Nanobody mutations against a Chitinophagaceae beta-phosphoglucomutase

Target, beta-phosphoglucomutase from Chitinophagaceae (possibly one domain of it): MTIKKMKPAAVIFDLDGTLIDNNAYHIEAWKVFHDKINRPFSAEEYKTVFNGKINRDIFNYIFQKELPDADIDRYTEEKESLYRQLYAPHIQMIPGLTQLLDALMQAAIPMAIATSGLPANIEFMFDHLPIRKYFEVIVDATQIKKGKPDPEIFLTAAALMHANPAFCIAFEDSVAGVMSAKNAGMKVVALTTTHAQDDFNDPDLVIKDYSNLSIERLLEMINK

Starting nanobody, numbered sequentially along the chain: QVKLEESGGGLVQAGRSLRLSCAASEHLSSFALMGWFRQAPGKERESVAVINWEEDGTSYADSVKGRFTISRDNAKKTLYLQMNSLKPEDTAVYYCAAVYAGPYARLSWGQGTQVTVSS

Folding the sequences together gives this model.
């Protein structure tokens, strides 16, 4: 009799810095935005304050007040349309991602996206990369009240997947996102696309990209 | 939408016990998942204990394993958290959360109950 390992109940991916290595282009779009409002900006501020956050939280931080929805919408379109323009000729998946997605699909492990991004950015990615078929559930910023590091977005994804968070694996690149998934009670794989390993608070695994990640490793994380 | 109401918080000395209750406005079989979460001052809300309705499985944060026990009473529509050997670092607002079963899964939170553990 062979001892059967439990599979993850779901695997949940962040988008920015996790499916696509795009944070440099977000940084450039934010730099342009800050120049227009004569506010200093740095890659370090992006990494510590903006990365993984929803735009409402970011703009309220930039302007030091709670902004009206109309202002949030206008600033969002200004910044995000520039991001899409800058990134479009460079968009590609992080190395090894397709192989992992194929392996998860063949193992009948359901997959979701949990992103602080907005529908227009999600559709931008899917228009350029043929990966929509892998994701059963997509949770975006419009479906939550509190952004990362609050666990809400990952709990919402798990609920829509009918999965107990304790048996879910989250993939994240941001400090806020790793905290969000851990706060939801999930196992977390952190990617070093944006941050160094030491920046994260207690991820279960740290990887550079997906090239050497096997399903067997994910099974070990859930069954330990 | 379900109403969740937490009770049983208060001020307690380290090493002592409290039991939190979460009364739901619906039968607990309506939910795929229920749990206790907490938010300490200056920190984010984090999972404490989760119970899966269909498989009766429980899980706990490492910081509370062996000290805290999640349980439920279906007849009373109530979720419990038994908190033993309390430490000052357990000081937080404790929230009950529930996620509906079925294709329209929605997350609901209670209003929270304060637990303060003095040294």

Every structure and outcome here is a model's prediction, and none is a laboratory measurement.

Design 1. N52T and S59D change two positions in the binder's CDR2. Asn52 grazes target Asn164, and Ser59 lies at the edge of target Asn164 and Ala166. The pair is a predicted loss, and the starting nanobody remains the reference. The model cannot place this variant with confidence, so neither mutation can be singled out.

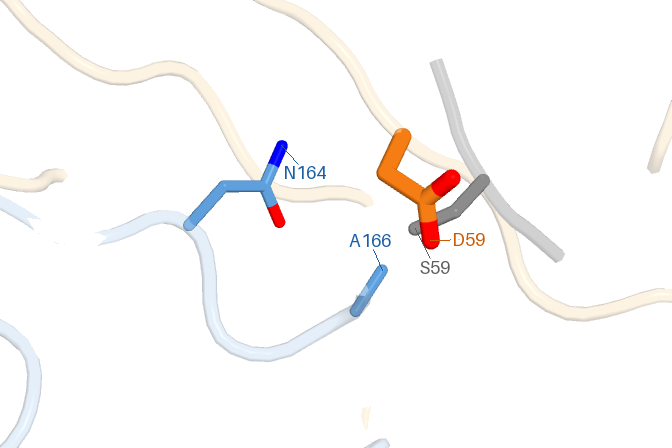
S59D beside target Asn164 and Ala166, with the old side chain in gray, the new one in orange and the target's residues in blue. In every panel, a dashed line is a polar contact in that particular model; the discussion ignores those that don't recur across predictions.

Design 2. N52L acts alone on the binder asparagine that grazes target Asn164. It is expected to enhance affinity and becomes the reference. Leu52 rests against target Ala163 and Asn164, probably because its nonpolar side chain covers this stretch of loop better than the amide does. The gain comes even though binder Phe37 loses contact with target Pro151, and binder Trp109 with target Leu155.

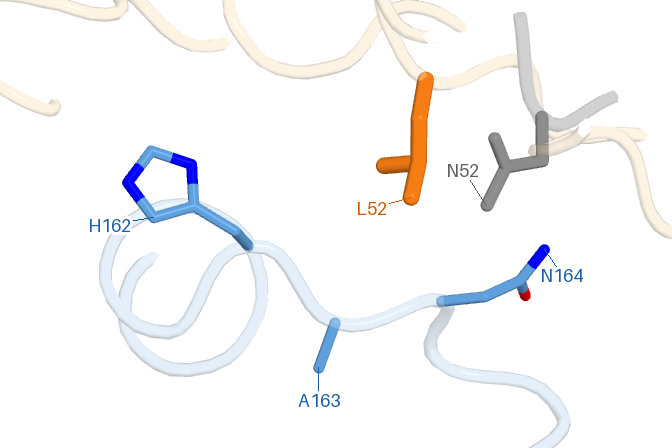
N52L with target His162, Ala163 and Asn164.

Design 3. A32L in CDR1 is combined with R106Q and L107Y in CDR3. Binder Ala32 brushes target Ala159, Arg106 has no lasting partner, and Leu107 lies against Glu152 and Leu155 of a target helix. By the model, this design is far less likely to bind, and it is dropped. No reliable pose emerges. Crowding from the larger side chains at 32 or 107 is plausible, but the mutations are not separated.

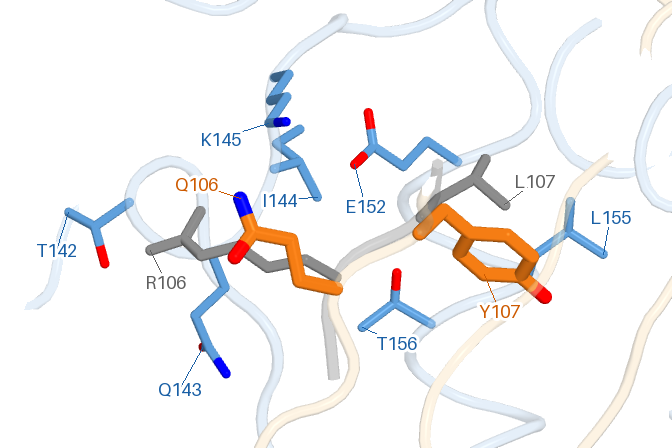
L107Y and R106Q with target Gln143, Glu152, Leu155 and Thr156.

Design 4. A32Y puts a large aromatic ring in place of the binder methyl group near target Ala159. The result is a large predicted loss, and the reference keeps Ala32. The model finds no convincing arrangement for the complex. This time one mutation is responsible, and tyrosine may be too bulky to fit easily here or may disturb the shape of CDR1.

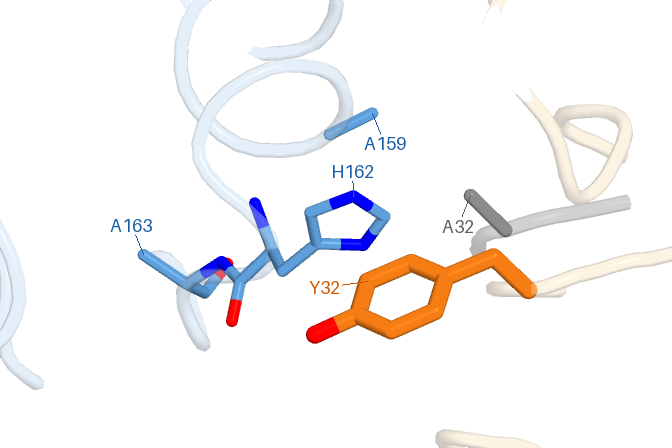
A32Y with target Ala159, His162 and Ala163.

Design 5. S59Y and L107H alter opposite sides of the binding surface. In the reference, binder Ser59 hydrogen-bonds to target Asn164, while Leu107 leans on target Glu152 and Leu155. The mutations are predicted to destabilize the complex greatly and are discarded. With the pose uncertain, the cause could be the loss of the serine's bond, a polar ring against the target leucine, or both.

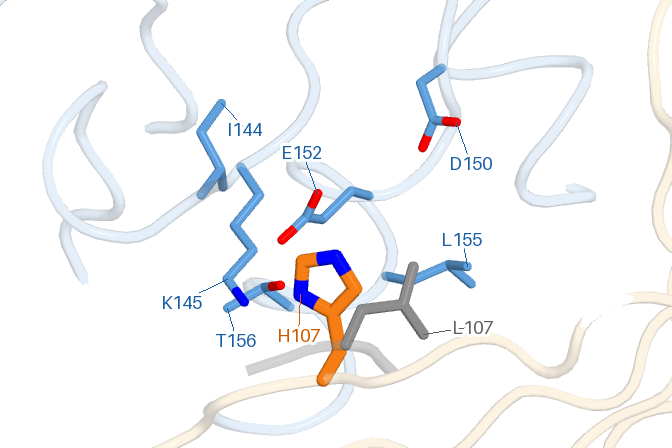
L107H, laid onto the reference pose, with target Glu152, Leu155 and Thr156.

Design 6. G57D adds a side chain to CDR2, where binder Gly57 only skims target Asn164, and R106K exchanges one positive residue for another at a position without a regular partner. The prediction is essentially unchanged, so the reference stands. Asp57 forms a hydrogen bond to target Asn164, and Lys106 remains unengaged. A new hydrogen bond need not bring a net benefit, perhaps because both groups must give up water to form it.

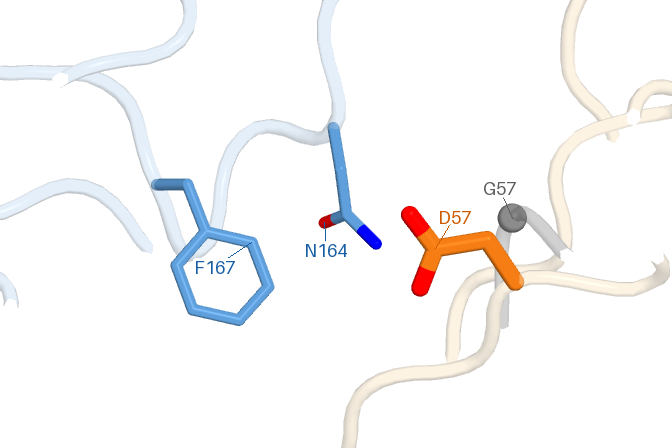
G57D with target Asn164 and Phe167.

Design 7. V99F and R106Q both fall in CDR3, where binder Val99 touches target Ala159 and Arg106 has no consistent contact. Together they are predicted to stabilize the complex, and both enter the reference. Phe99 covers target Leu160 as well as Ala159, whereas Gln106 finds no firm partner. Wider coverage of the nonpolar helix face is the likeliest reason, though phenylalanine is not tested alone. The design also brings framework Glu44 close to target Asp150, a pairing of like charges.

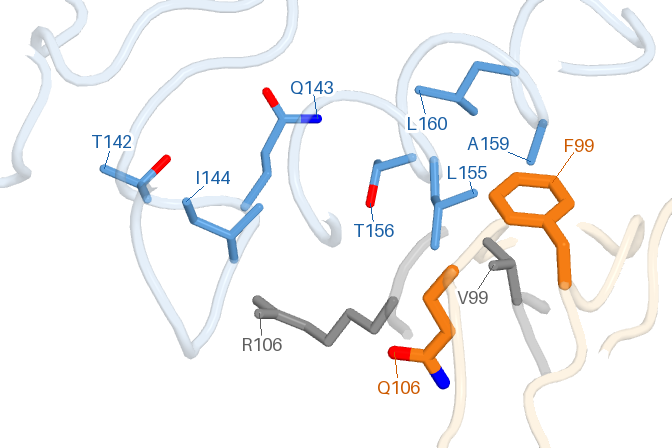
V99F and R106Q with target Gln143, Thr156, Ala159 and Leu160.

Design 8. L33K, L52I and T58P change CDR1 and CDR2. Binder Leu33 sits against target Pro165, Leu52 against target Ala163 and Asn164, and Thr58 just reaches that same asparagine. The combination is expected to hurt badly and is not kept. The model gives no dependable pose to inspect. Lysine puts a charge into a nonpolar contact, isoleucine branches closer to the backbone than leucine, and proline restricts the backbone, so any of them could contribute.

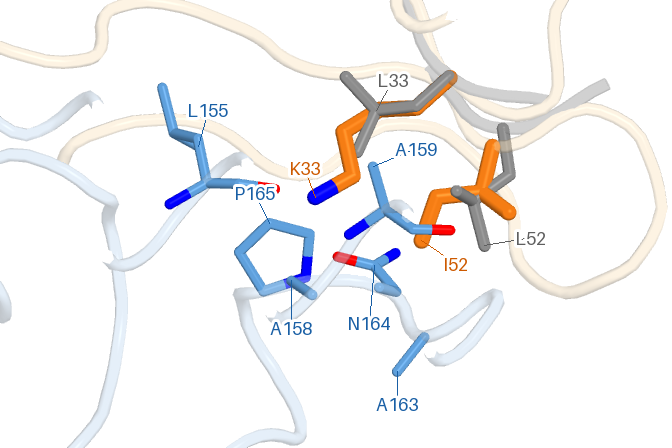
L52I and L33K, laid onto the reference pose, with target Ala163, Asn164 and Pro165.

Design 9. L52H replaces only the binder leucine that covers target Ala163 and Asn164. It is expected to reduce affinity, and Leu52 stays. His52 hydrogen-bonds to the backbone of target His162 and still meets Asn164, but no longer lies against Ala163. The nonpolar fit of leucine appears to be worth more here than the added bond.

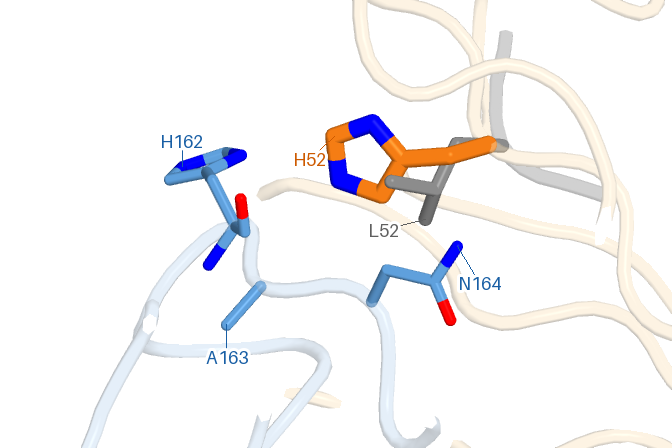
L52H with target His162, Ala163 and Asn164.

Design 10. F31T changes a CDR1 residue with no persistent target contact, and G57E revisits the binder glycine near target Asn164. This is a large predicted gain, and the design becomes the reference. Glu57 both hydrogen-bonds to target Asn164 and lies along it, while Thr31 stays out of contact. Elsewhere, binder Gln106 gains a hydrogen bond to the backbone of target Gln143. Glutamate's extra length may allow a closer fit than aspartate achieves in design 6, but an indirect effect of Thr31 on CDR1 could also account for the gain.

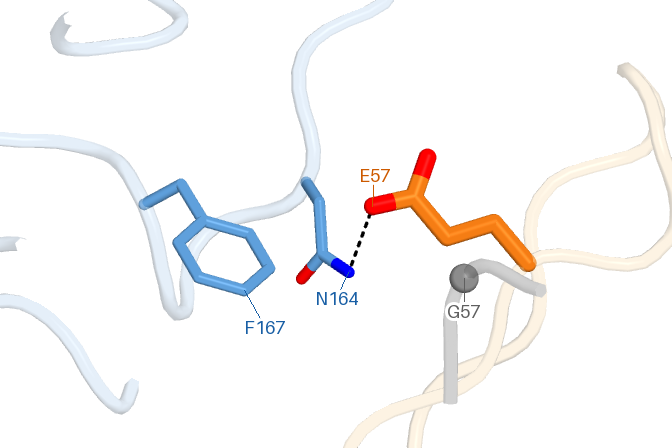
G57E with target Asn164 and Phe167.

Design 11. A32Y is now paired with Y100N. Binder Ala32 lightly touches target Ala159 and His162, and Tyr100 in CDR3 has no regular partner. The model rates the design less likely to bind, so neither mutation is retained. Tyr32 does find a place against target His162, and Asn100 makes no lasting contact. Target Pro151 gains binder Phe37 as a neighbor and loses Arg45. These contacts do not explain the loss, although it agrees with the outcome for tyrosine in design 4.

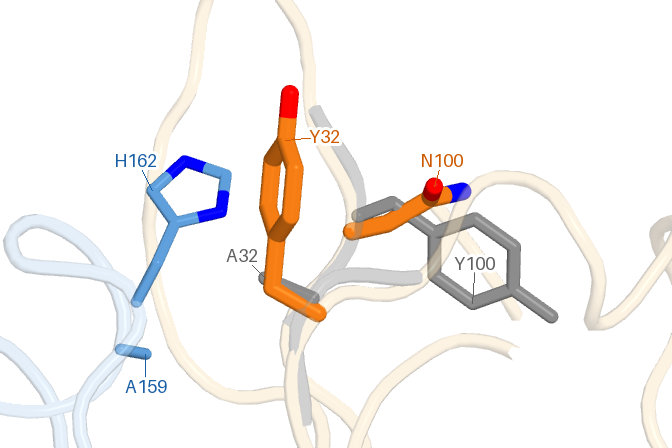
A32Y and Y100N with target Ala159 and His162.

Design 12. S29D, A101K and L107I are made together. Binder Ser29 and Ala101 have no stable contacts with the target, while Leu107 rests on target Glu152 and Leu155. The set is expected to help, and all three join the reference. Ile107 meets target Leu155 and Thr156, and the two new charged residues stay unpaired. Binder Leu33 now also reaches target Leu155 and Phe37 regains target Pro151, while Phe99 gives up a contact with target Thr156. A better nonpolar fit around Leu155 may be the reason, though the distant charges cannot be ruled out.

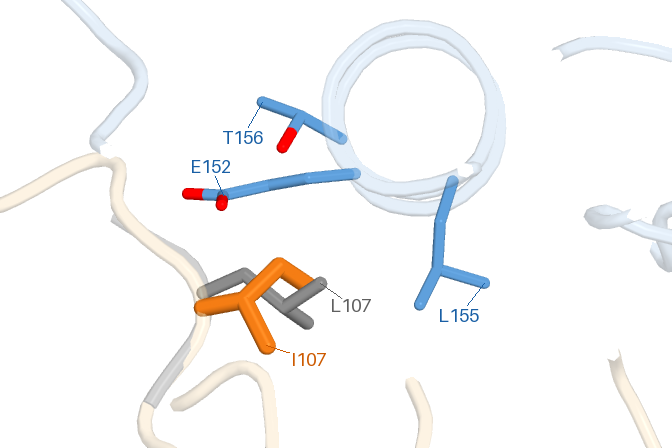
L107I with target Glu152, Leu155 and Thr156.

Design 13. L52R, F99V and I107V alter three nonpolar contacts. Binder Leu52 covers target Ala163 and Asn164, Phe99 covers target Ala159 and Leu160, and Ile107 covers target Leu155 and Thr156. The design is expected to reduce affinity sharply and is set aside. Arg52 stretches along target His162, Ala163 and Asn164 and bonds to the His162 backbone. Val107 keeps the isoleucine's partners and adds target Glu152, but Val99 falls short of target Leu160. Thinner coverage of the helix and a charge at 52 may outweigh the added contacts.

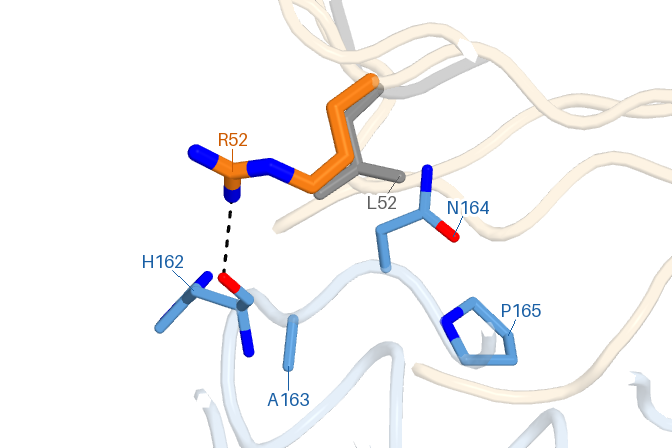
L52R with target His162, Ala163, Asn164 and Pro165.

Design 14. L33E and L52K introduce charges, and I107V shortens a side chain. Binder Leu33 spans target Leu155, Ala159 and Pro165, Leu52 lies on target Ala163 and Asn164, and Ile107 meets target Leu155 and Thr156. The mutations are predicted to destabilize the complex severely, and the reference is unchanged. The model settles on no trustworthy pose. Burying glutamate among nonpolar side chains is a likely cost, echoing the lysine at 33 in design 8, though neither is isolated.

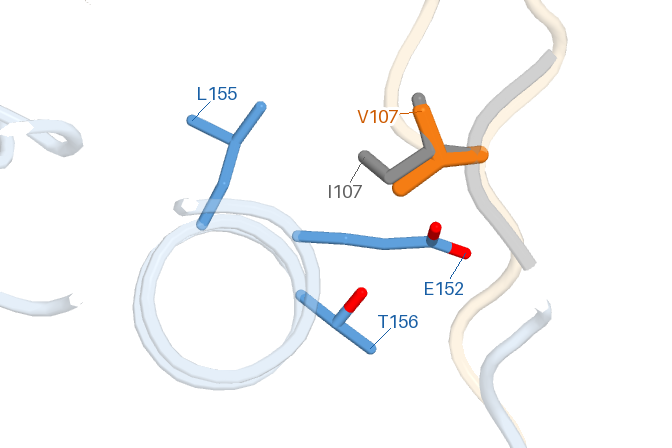
I107V, laid onto the reference pose, with target Glu152, Leu155 and Thr156.

Design 15. F99V and Q106Y change CDR3. Binder Phe99 lies across target Ala159 and Leu160, while Gln106 rests against target Gln143 and hydrogen-bonds to its backbone. A large predicted loss follows, and both mutations are rejected. Val99 retains only Ala159, and Tyr106 holds on to nothing. Binder Ala105 picks up target Leu160 and Glu44 moves away from target Asp150, but Leu33 loses target Leu155 and Arg45 loses target Pro151. Giving up both the ring and the glutamine's bond probably loosens the fit beyond CDR3.

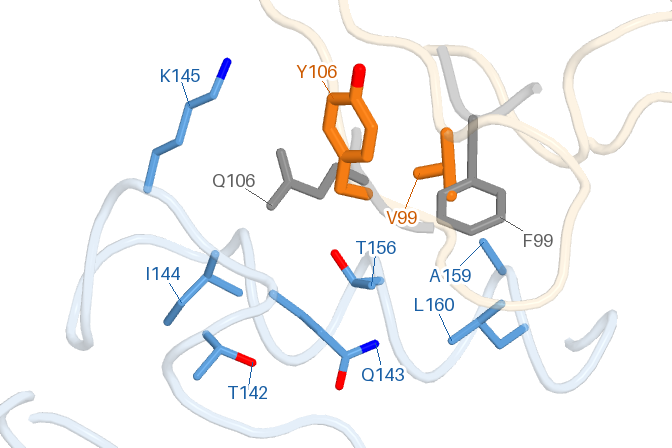
F99V and Q106Y with target Gln143, Ala159 and Leu160.

Design 16. L33W enlarges the binder residue touching target Leu155, Ala159 and Pro165, and F99M replaces the ring on target Ala159 and Leu160 with a flexible chain. By the model, the variant is much less likely to bind, and it is not adopted. The nanobody shifts, placing Trp33 on target Asn164 and Pro165 and Met99 on target Ala159 and His162. Binder Glu44 meets target Asp150 and Ile107 meets target Ala159. Meanwhile, Phe37 loses target Pro151, Leu52 loses target Ala163, and Ser59 no longer bonds to target Asn164. Both new side chains are hydrophobic, so shape is the probable issue, with tryptophan perhaps too large for the space.

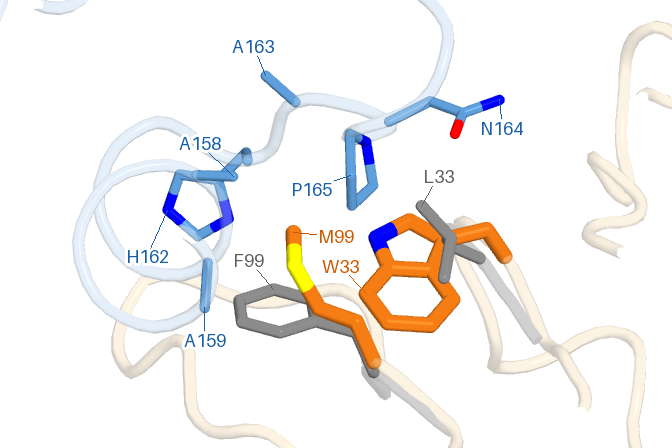
L33W and F99M, with the old binder laid onto the new pose, beside target Ala159, His162, Asn164 and Pro165.

The best overall is design 12, which carries S29D, F31T, N52L, G57E, V99F, A101K, R106Q and L107I. It is a large predicted gain over the starting nanobody, and the model is confident in its interface.

Final sequence: QVKLEESGGGLVQAGRSLRLSCAASEHLDSTALMGWFRQAPGKERESVAVILWEEDETSYADSVKGRFTISRDNAKKTLYLQMNSLKPEDTAVYYCAAFYKGPYAQISWGQGTQVTVSS

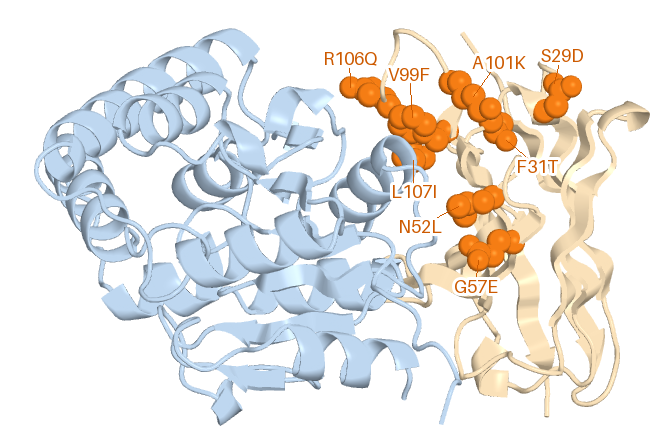
The whole final complex, with the target in pale blue, the binder in pale orange and the side chains that differ from the start as orange spheres.

The predictions favor well-fitted nonpolar side chains over the target helix bearing Pro151, Leu155, Thr156, Ala159 and Leu160. Binder Leu33, Phe37, Ile107 and Trp109 gather around target Leu155, with Leu33 also reaching target Ala159 and Pro165. Position 99 does best with phenylalanine, which spans target Ala159 and Leu160, and position 107 with isoleucine or leucine.

At the target loop bearing Ala163 and Asn164, the clearest preference is for leucine at binder position 52, supported by single mutations. Glu57 lies along target Asn164, although its hydrogen bond is not seen in the final model, and Ser59 bonds to the same residue. Elsewhere, binder Gln106 bonds to the backbone of target Gln143. The unmutated framework supplies a salt bridge from Arg45 to target Asp150 and a backbone hydrogen bond from Ser47 to target Asn183. Binder Asp29, Thr31 and Lys101 make no steady target contacts, so their value is unresolved.

The predictions argue against tyrosine at binder position 32 and histidine at 52. With less certainty, because the mutations come in groups, they also disfavor a charge or tryptophan at 33, a positive charge at 52, aspartate or tyrosine at 59, valine or methionine at 99, tyrosine at 106, and a ring or valine at 107. Against this target, the model gives little reason to trade a snug nonpolar contact for an extra hydrogen bond.